Interviewer: The target is an acylphosphatase from Stappiaceae: MTQDPLTVHLLIEGRVQGVGYRAWCAEEAVARDLSGWARNLKTGAVEAVISGPSDTVVDMMDALWHGPALARVTSVSDLEPVEPATGRFTVRETV

The starting binder is a nanobody, numbered sequentially along its chain: EVQLLESGGGLVQPGGSLRLSCAASGFLFIVSFMSWVRQAPGKGPEWVSGIIVSSGKTYYARSVEGRFTISRDNSKNTLYLQMNSLRAEDTAVYYCAKGTKPDGDDEDGYFDHRGQGTLVTVSS

In silico complex, binder last:
């Protein structure tokens, strides 16, 4: 089953820090065998890169709009394109 | 840069129908929340409908629910609004907007990125 790969570079805004978003995001990505990373920004947003088969990334997008139970996502928007990620999905340091 | 171009507006009689289109470019359509927002003469902007583009989950203001249908075609990066059973109070400039899912009463956030609009006039 071959699908075109998709990489998305995202800014996720709302009540998304202090609610377990990054850890939840990593768990959801690992469950789907997606690559990438998530981190907090000092602005209060979460930044993420997600790479994998296009249908799987699109399914992940629906999950990202919901987030973990305590999150309230108000915006998901794309940032500048980045190279596809490979390997295990990770959580990075706040910047 | 984000570009949104609305089309399909015009003059229609009450009870009539129109279909609006919005061609989108300069951003990743599939990750976005897209909306239609309208502004009647002399009034503030009113959010009409929105869609999570990835899943196709739709949202409607009470004033239009049952009469309007939002949709999209991801292969064409195009947002649509099918407007049926039009009424005089639907007369407005309709804008396609990229950005924020509504969360409370702040309609100004829906205009972060919008097109120039298309005029819909419902009159006998």
């Amino acid at each position: 089953m071959t699908q075109d790969p998709l990489t998305v570079h995202l800014l996720i805004e709302g009540r998304v820090q202090g609610v377990g978003y990054r850890a939840w995001c990593a768990e959801e990505a690992v469950a789907r065998d997606l690559s990438g990373w998530a981190r907090n920004l000092k602005t209060g947003a979460v930044e993420a890169v997600i790479s994998g088969p296009s249908d799987t990334v699109v399914d992940m997008m629906d999950a990202l709009w919901h987030g973990p139970a305590l999150a309230r996502v108000t915006s998901v928007s794309d940032l500048e394109p980045v190279e596809p990620a490979t390997g295990r999905f990770t959580v990075r340091e706040t910047v | 840069e984000v570009q949104l171009l609305e089309s399909g507006g015009g003059l229609v009689q009450p009870g009539g129908s129109l279909r609006l289109s919005c061609a989108a470019s300069g951003f990743l359509f599939i990750v976005s929340f897209m909306s239609w927002v309208r502004q009647a003469p002399g009034k503030g902007p009113e959010w009409v409908s929105g869609i999570i583009v990835s899943s196709g989950k739709t949202y409607y203001a009470r004033s239009v629910e049952g009469r309007f249908t939002i949709s999209r075609d991801n292969s064409k990066n195009t947002l649509y609004l099918q407007m049926n059973s039009l009424r005089a109070e639907d007369t407005a400039v309709y804008y396609c907007a990229k950005g924020t899912k509504p969360d409370g009463d702040d309609e100004d956030g829906y205009f972060d990125h919008r097109g120039q609009g298309t005029l819909v006039t419902v009159s006998s």

How does it sit?

Designer: Its CDR1 lies across the target's strands and a helix, with L28, I30 and V31 supplying hydrophobic contacts. Binder F33 and I52 meet target W65, while CDR3 pairs backbone to backbone with target T74. All structures and binding effects here come from computation, not measurement.

Interviewer: Round one is F33→W + S55→H + G99→F + K101→R. F33 touches target W65, S55 hydrogen-bonds to target D62, G99 has no steady partner, and K101 makes that backbone pairing. Does this improve or worsen binding?

Designer: It is predicted to worsen it greatly. No reliable pose emerges. Added bulk may crowd the interface, but no single mutation can be blamed.

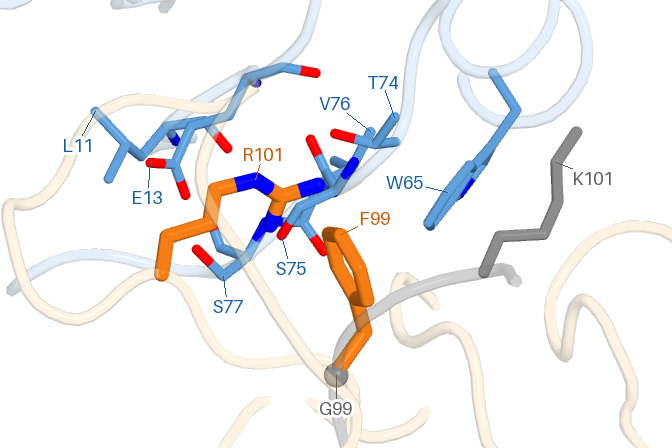
K101→R and G99→F are overlaid on the earlier pose near target W65 and T74, with old side chains gray, new ones orange and target residues blue. Here and below, any dashes link polar atoms that lie close in one sampled model; the discussion ignores those that don't recur across predictions.

Interviewer: Would you expect K101→Q alone, at the backbone bond to target T74, to help engagement?

Designer: No, it should hinder it badly, and the placement becomes uncertain. Glutamine can make the same backbone bond, so lysine's charge or reach may matter.

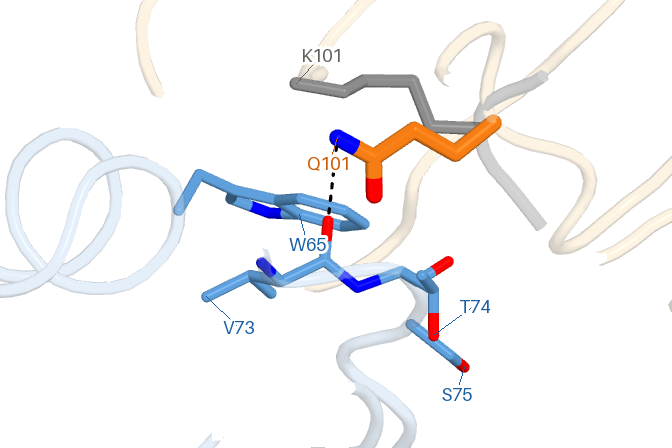
K101→Q is shown beside target W65 and T74.

Interviewer: Next is V31→M + F33→I + I52→V + G99→Y. V31 rests against target L10, M61 and D78, F33 and I52 against target W65, and G99 is free. Keep or drop?

Designer: Drop it; predicted binding suffers heavily, with no settled pose. It may overfill one spot while uncovering the tryptophan, though the effects can't be separated.

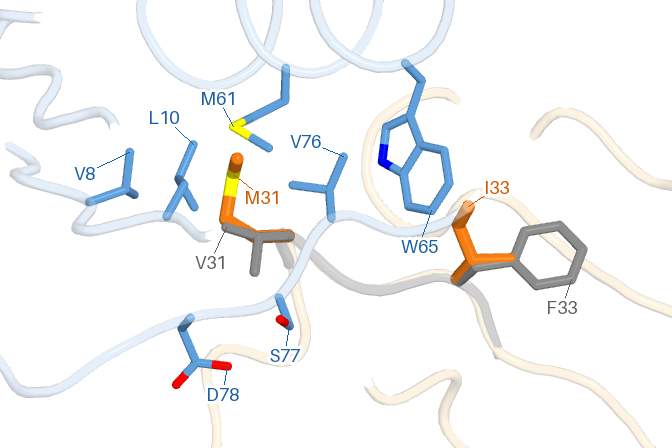
V31→M and F33→I are overlaid on the earlier pose near target L10, M61 and W65.

Interviewer: K98 in CDR3 only grazes target S77 and D78. Does K98→F improve or worsen binding?

Designer: It sharply worsens predicted binding, leaving no dependable pose. Perhaps the lysine complements the nearby aspartate or supports its own loop.

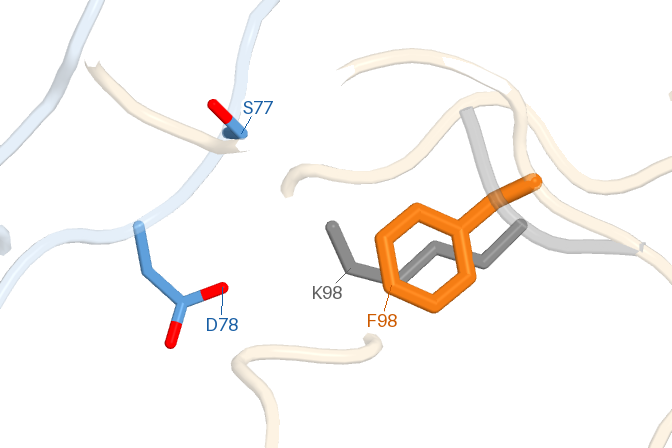
K98→F is overlaid on the earlier pose beside target S77 and D78.

Interviewer: F27 in CDR1 just brushes target D78. Should F27→I help?

Designer: No, it should hinder engagement severely. The placement becomes unclear, which so faint a contact doesn't explain. The ring may brace CDR1.

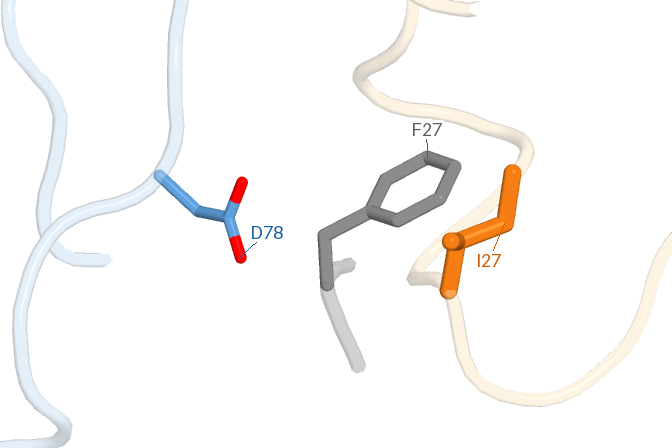
F27→I is shown near target D78.

Interviewer: S54 in CDR2 skims target V58, M61 and D62. Would you keep S54→F?

Designer: Drop it; modelled binding falls steeply and no clear pose remains. There may be too little room for a ring against that helix.

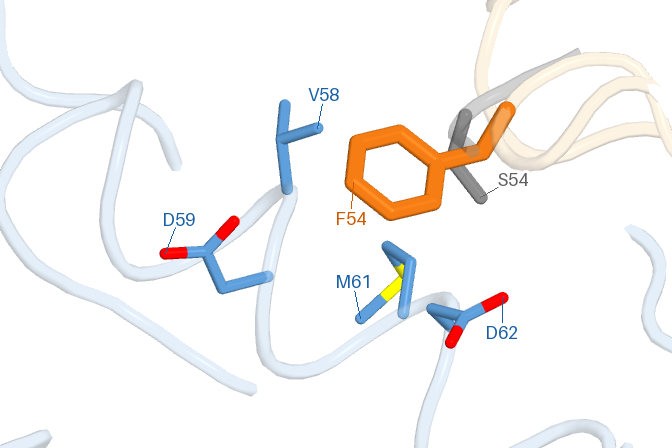
S54→F is shown with target V58, M61 and D62.

Interviewer: Take L28→K + S54→V + S55→R + D103→W. L28 lies against target V8 and D78, both serines are by target D62, and D103 grazes target T74. Better or worse?

Designer: Far worse, by prediction, with no trustworthy pose. Putting a charge against target V8 is one plausible cost among several.

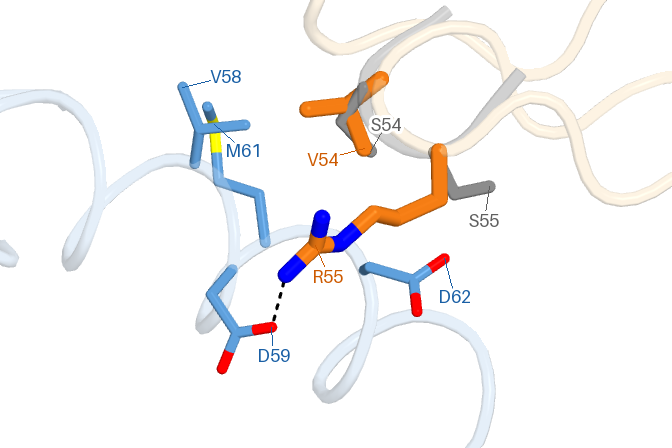
S54→V and S55→R are shown near target V58, M61 and D62.

Interviewer: Would K101→N, again at the backbone pairing with target T74, help?

Designer: No, it should hinder engagement greatly, and the pose is unresolved. Like glutamine, asparagine is neutral and shorter than lysine, so the same explanation may apply.

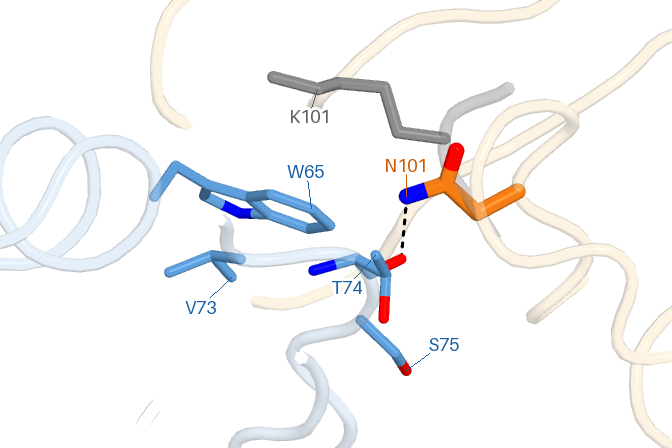
K101→N is shown beside target W65 and T74.

Interviewer: Now S54→A + T100→E + K101→I + D108→G. S54 skims the target helix, T100 and K101 contact target T74, and D108 has no regular partner. Keep or drop?

Designer: Drop it; predicted binding suffers, though less than with the lone K101 mutations. Without a firm pose, contacts can't explain that difference.

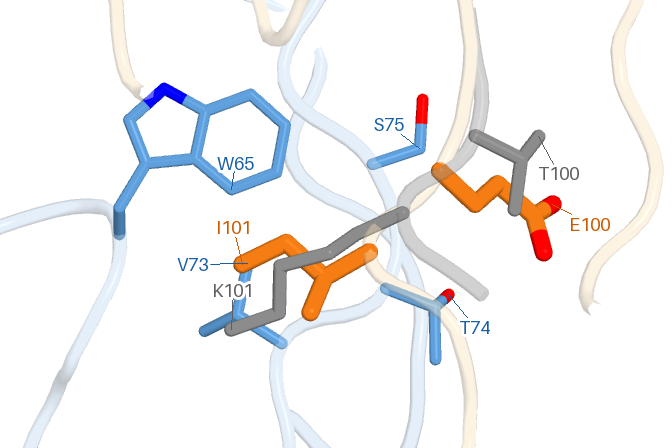
K101→I and T100→E are shown near target W65, T74 and S75.

Interviewer: What about F27→Y + I30→L + S54→H + T100→V? I30 touches target V58 and T100 target T74, while F27 and S54 make only glancing contacts. Does binding improve?

Designer: It is computed to worsen greatly, with no convincing placement. A ring at binder position 54 may again be awkward, but any of the four could contribute.

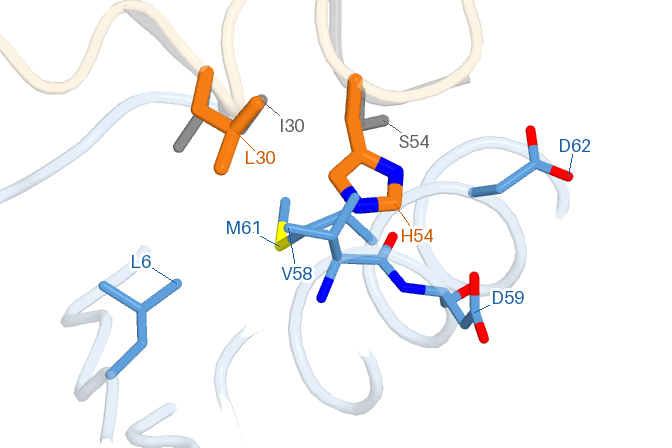
S54→H and I30→L are overlaid on the earlier pose near target V58, M61 and D62.

Interviewer: Would you expect I30→V alone, against target V58, to help?

Designer: No, it should hinder engagement, and the pose is in doubt. Valine is one carbon smaller and may not reach its hydrophobic partner as well.

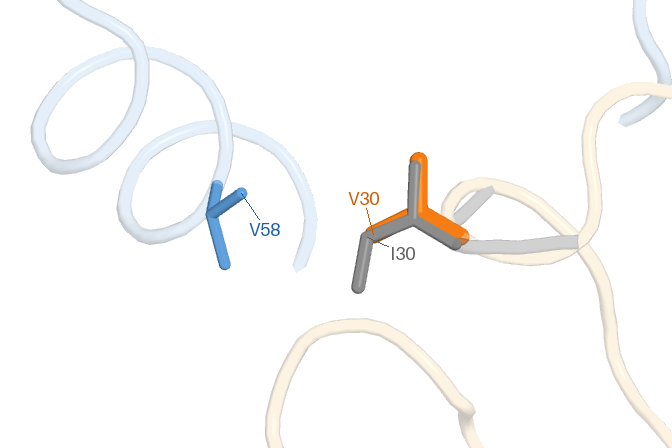
I30→V is shown beside target V58.

Interviewer: S32 in CDR1 lightly touches target W65 and V76. Keep S32→H or drop it?

Designer: Keep it; predicted binding improves greatly, making this the incumbent. H32 rests against target S77 and hydrogen-bonds to target D78. Binder V31 also gains contact with target V76, and binder K101 with target W65. Histidine probably spans a gap that serine cannot, seating the neighbouring residues more snugly.

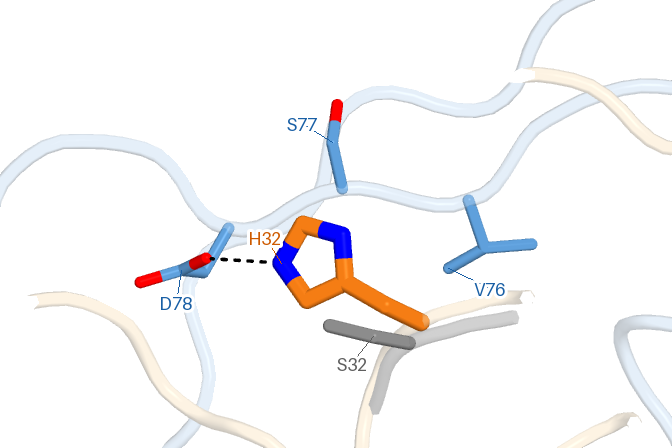
S32→H is shown with target V76, S77 and D78.

Interviewer: In that incumbent, V31 touches target L10, M61, V76 and S77, and its backbone hydrogen-bonds to target W65. Does V31→A improve or worsen binding?

Designer: It worsens predicted binding sharply. Alanine only brushes target L10, M61, W65 and V76. Valine's two methyl groups seem to fill this hydrophobic patch and shield it from water.

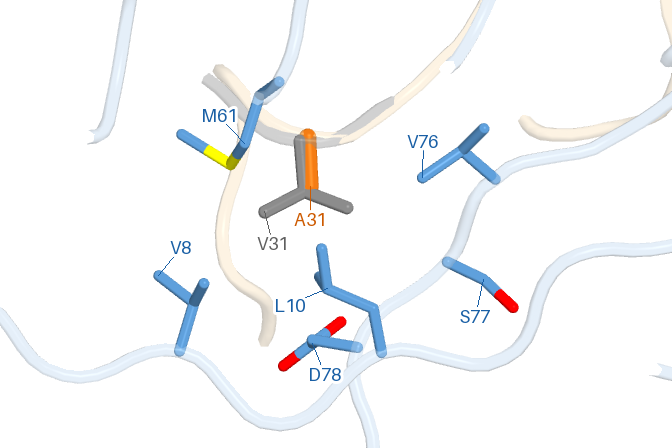
V31→A is shown among target L10, M61 and V76.

Interviewer: S55 now leans on target D62 without a hydrogen bond. Should S55→H help?

Designer: No, it should hinder engagement. Histidine keeps the contact and adds a hydrogen bond to D62, so the contacts don't explain the loss. Accommodating the ring may cost more than the bond returns.

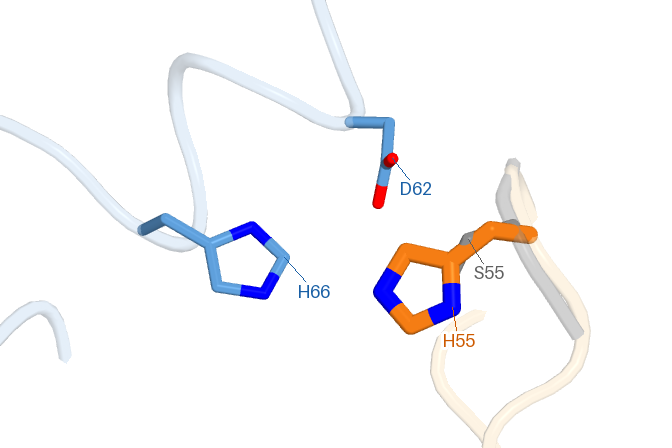
S55→H is shown near target D62 and H66.

Interviewer: Consider I52→A + S55→N + G104→S + D105→S. I52 meets target W65 and S55 target D62, while the CDR3 pair has no lasting contact. Keep or drop?

Designer: Drop it; expected binding suffers badly, and the pose is no longer well defined. Lost hydrophobic cover for the tryptophan is a likely contributor, though this round doesn't isolate it.

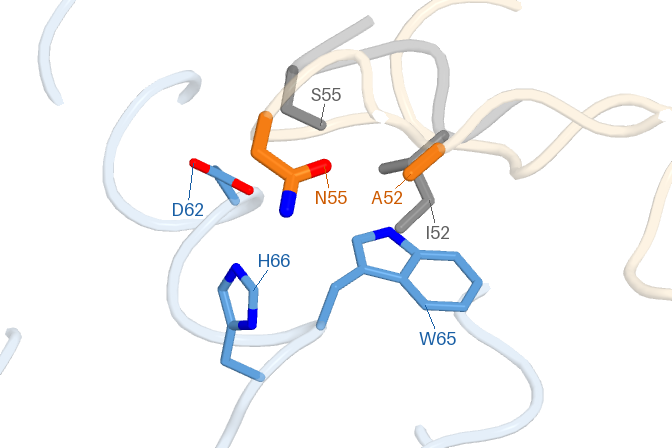
S55→N and I52→A are overlaid on the earlier pose near target D62, W65 and H66.

Interviewer: K57 in CDR2 has no steady target partner. Does K57→E improve or worsen binding?

Designer: Neither; the prediction looks about neutral, so the incumbent stays. Glutamate hydrogen-bonds to target H66, but the cost of shedding water or approaching an acidic surface may offset that.

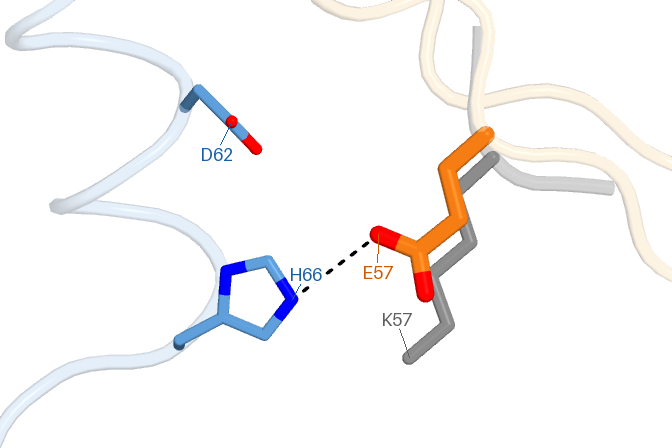
K57→E is shown beside target D62 and H66.

Interviewer: Would you expect K57→E + D103→E + G109→P + Y110→K to help? In the incumbent, D103 forms a salt bridge with target R72, and the other three make no consistent contact.

Designer: Yes, it should help, and it becomes the incumbent. E57 bonds to target H66, despite sitting near the like charge of target D62. E103 trades the salt bridge for contact with target T74. P109 and K110 have no steady target contacts but might influence CDR3's shape. K57→E alone looks neutral, so the gain presumably involves the others, with none individually credited.

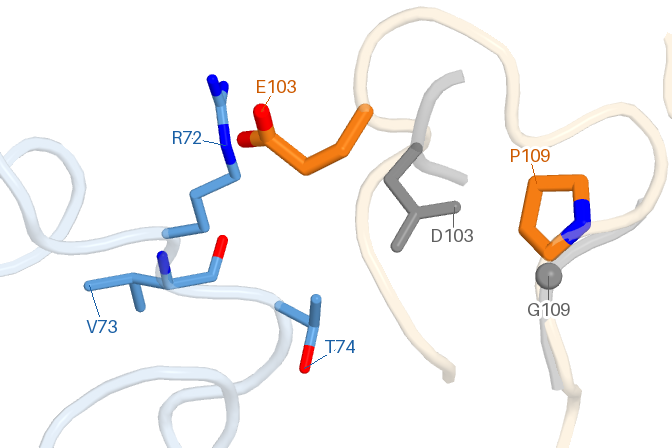
D103→E and G109→P are shown with target R72, V73 and T74.

Interviewer: Which design comes out best overall?

Designer: The one carrying S32→H + K57→E + D103→E + G109→P + Y110→K, which has a confidently modelled interface and is predicted to bind far better than the start: EVQLLESGGGLVQPGGSLRLSCAASGFLFIVHFMSWVRQAPGKGPEWVSGIIVSSGETYYARSVEGRFTISRDNSKNTLYLQMNSLRAEDTAVYYCAKGTKPEGDDEDPKFDHRGQGTLVTVSS

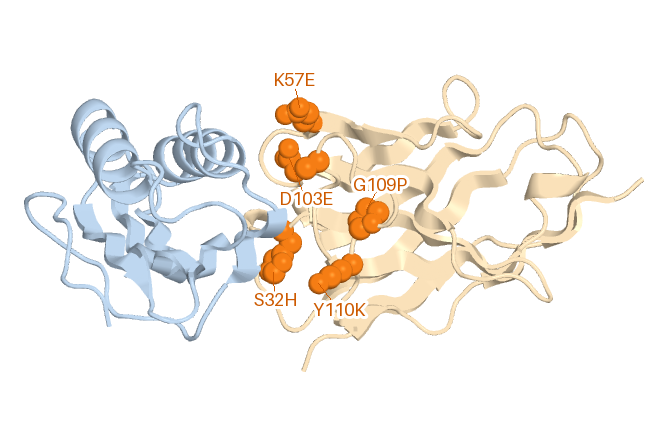
The whole complex shows the target in pale blue and the binder in pale orange, with side chains changed from the start as orange spheres.

Interviewer: What does this target want from a binder?

Designer: The predictions favor a closely fitted hydrophobic CDR1, with L28 on target V8, I30 on target V58, and V31 among target L10, M61 and V76. Histidine at binder position 32, bonding to target D78, brings the clearest single gain. Binder F33, I52 and K101 surround target W65 with an aromatic ring and carbon chains, while K101's backbone pairs with target T74. Glutamates at binder positions 57 and 103 fit as part of a combination.

They disfavor trimming the binder's I30 or V31, putting rings in place of S54 or S55, and exchanging K101 for a neutral amide. They also favor retaining binder F27 and K98, even though both hardly touch the target.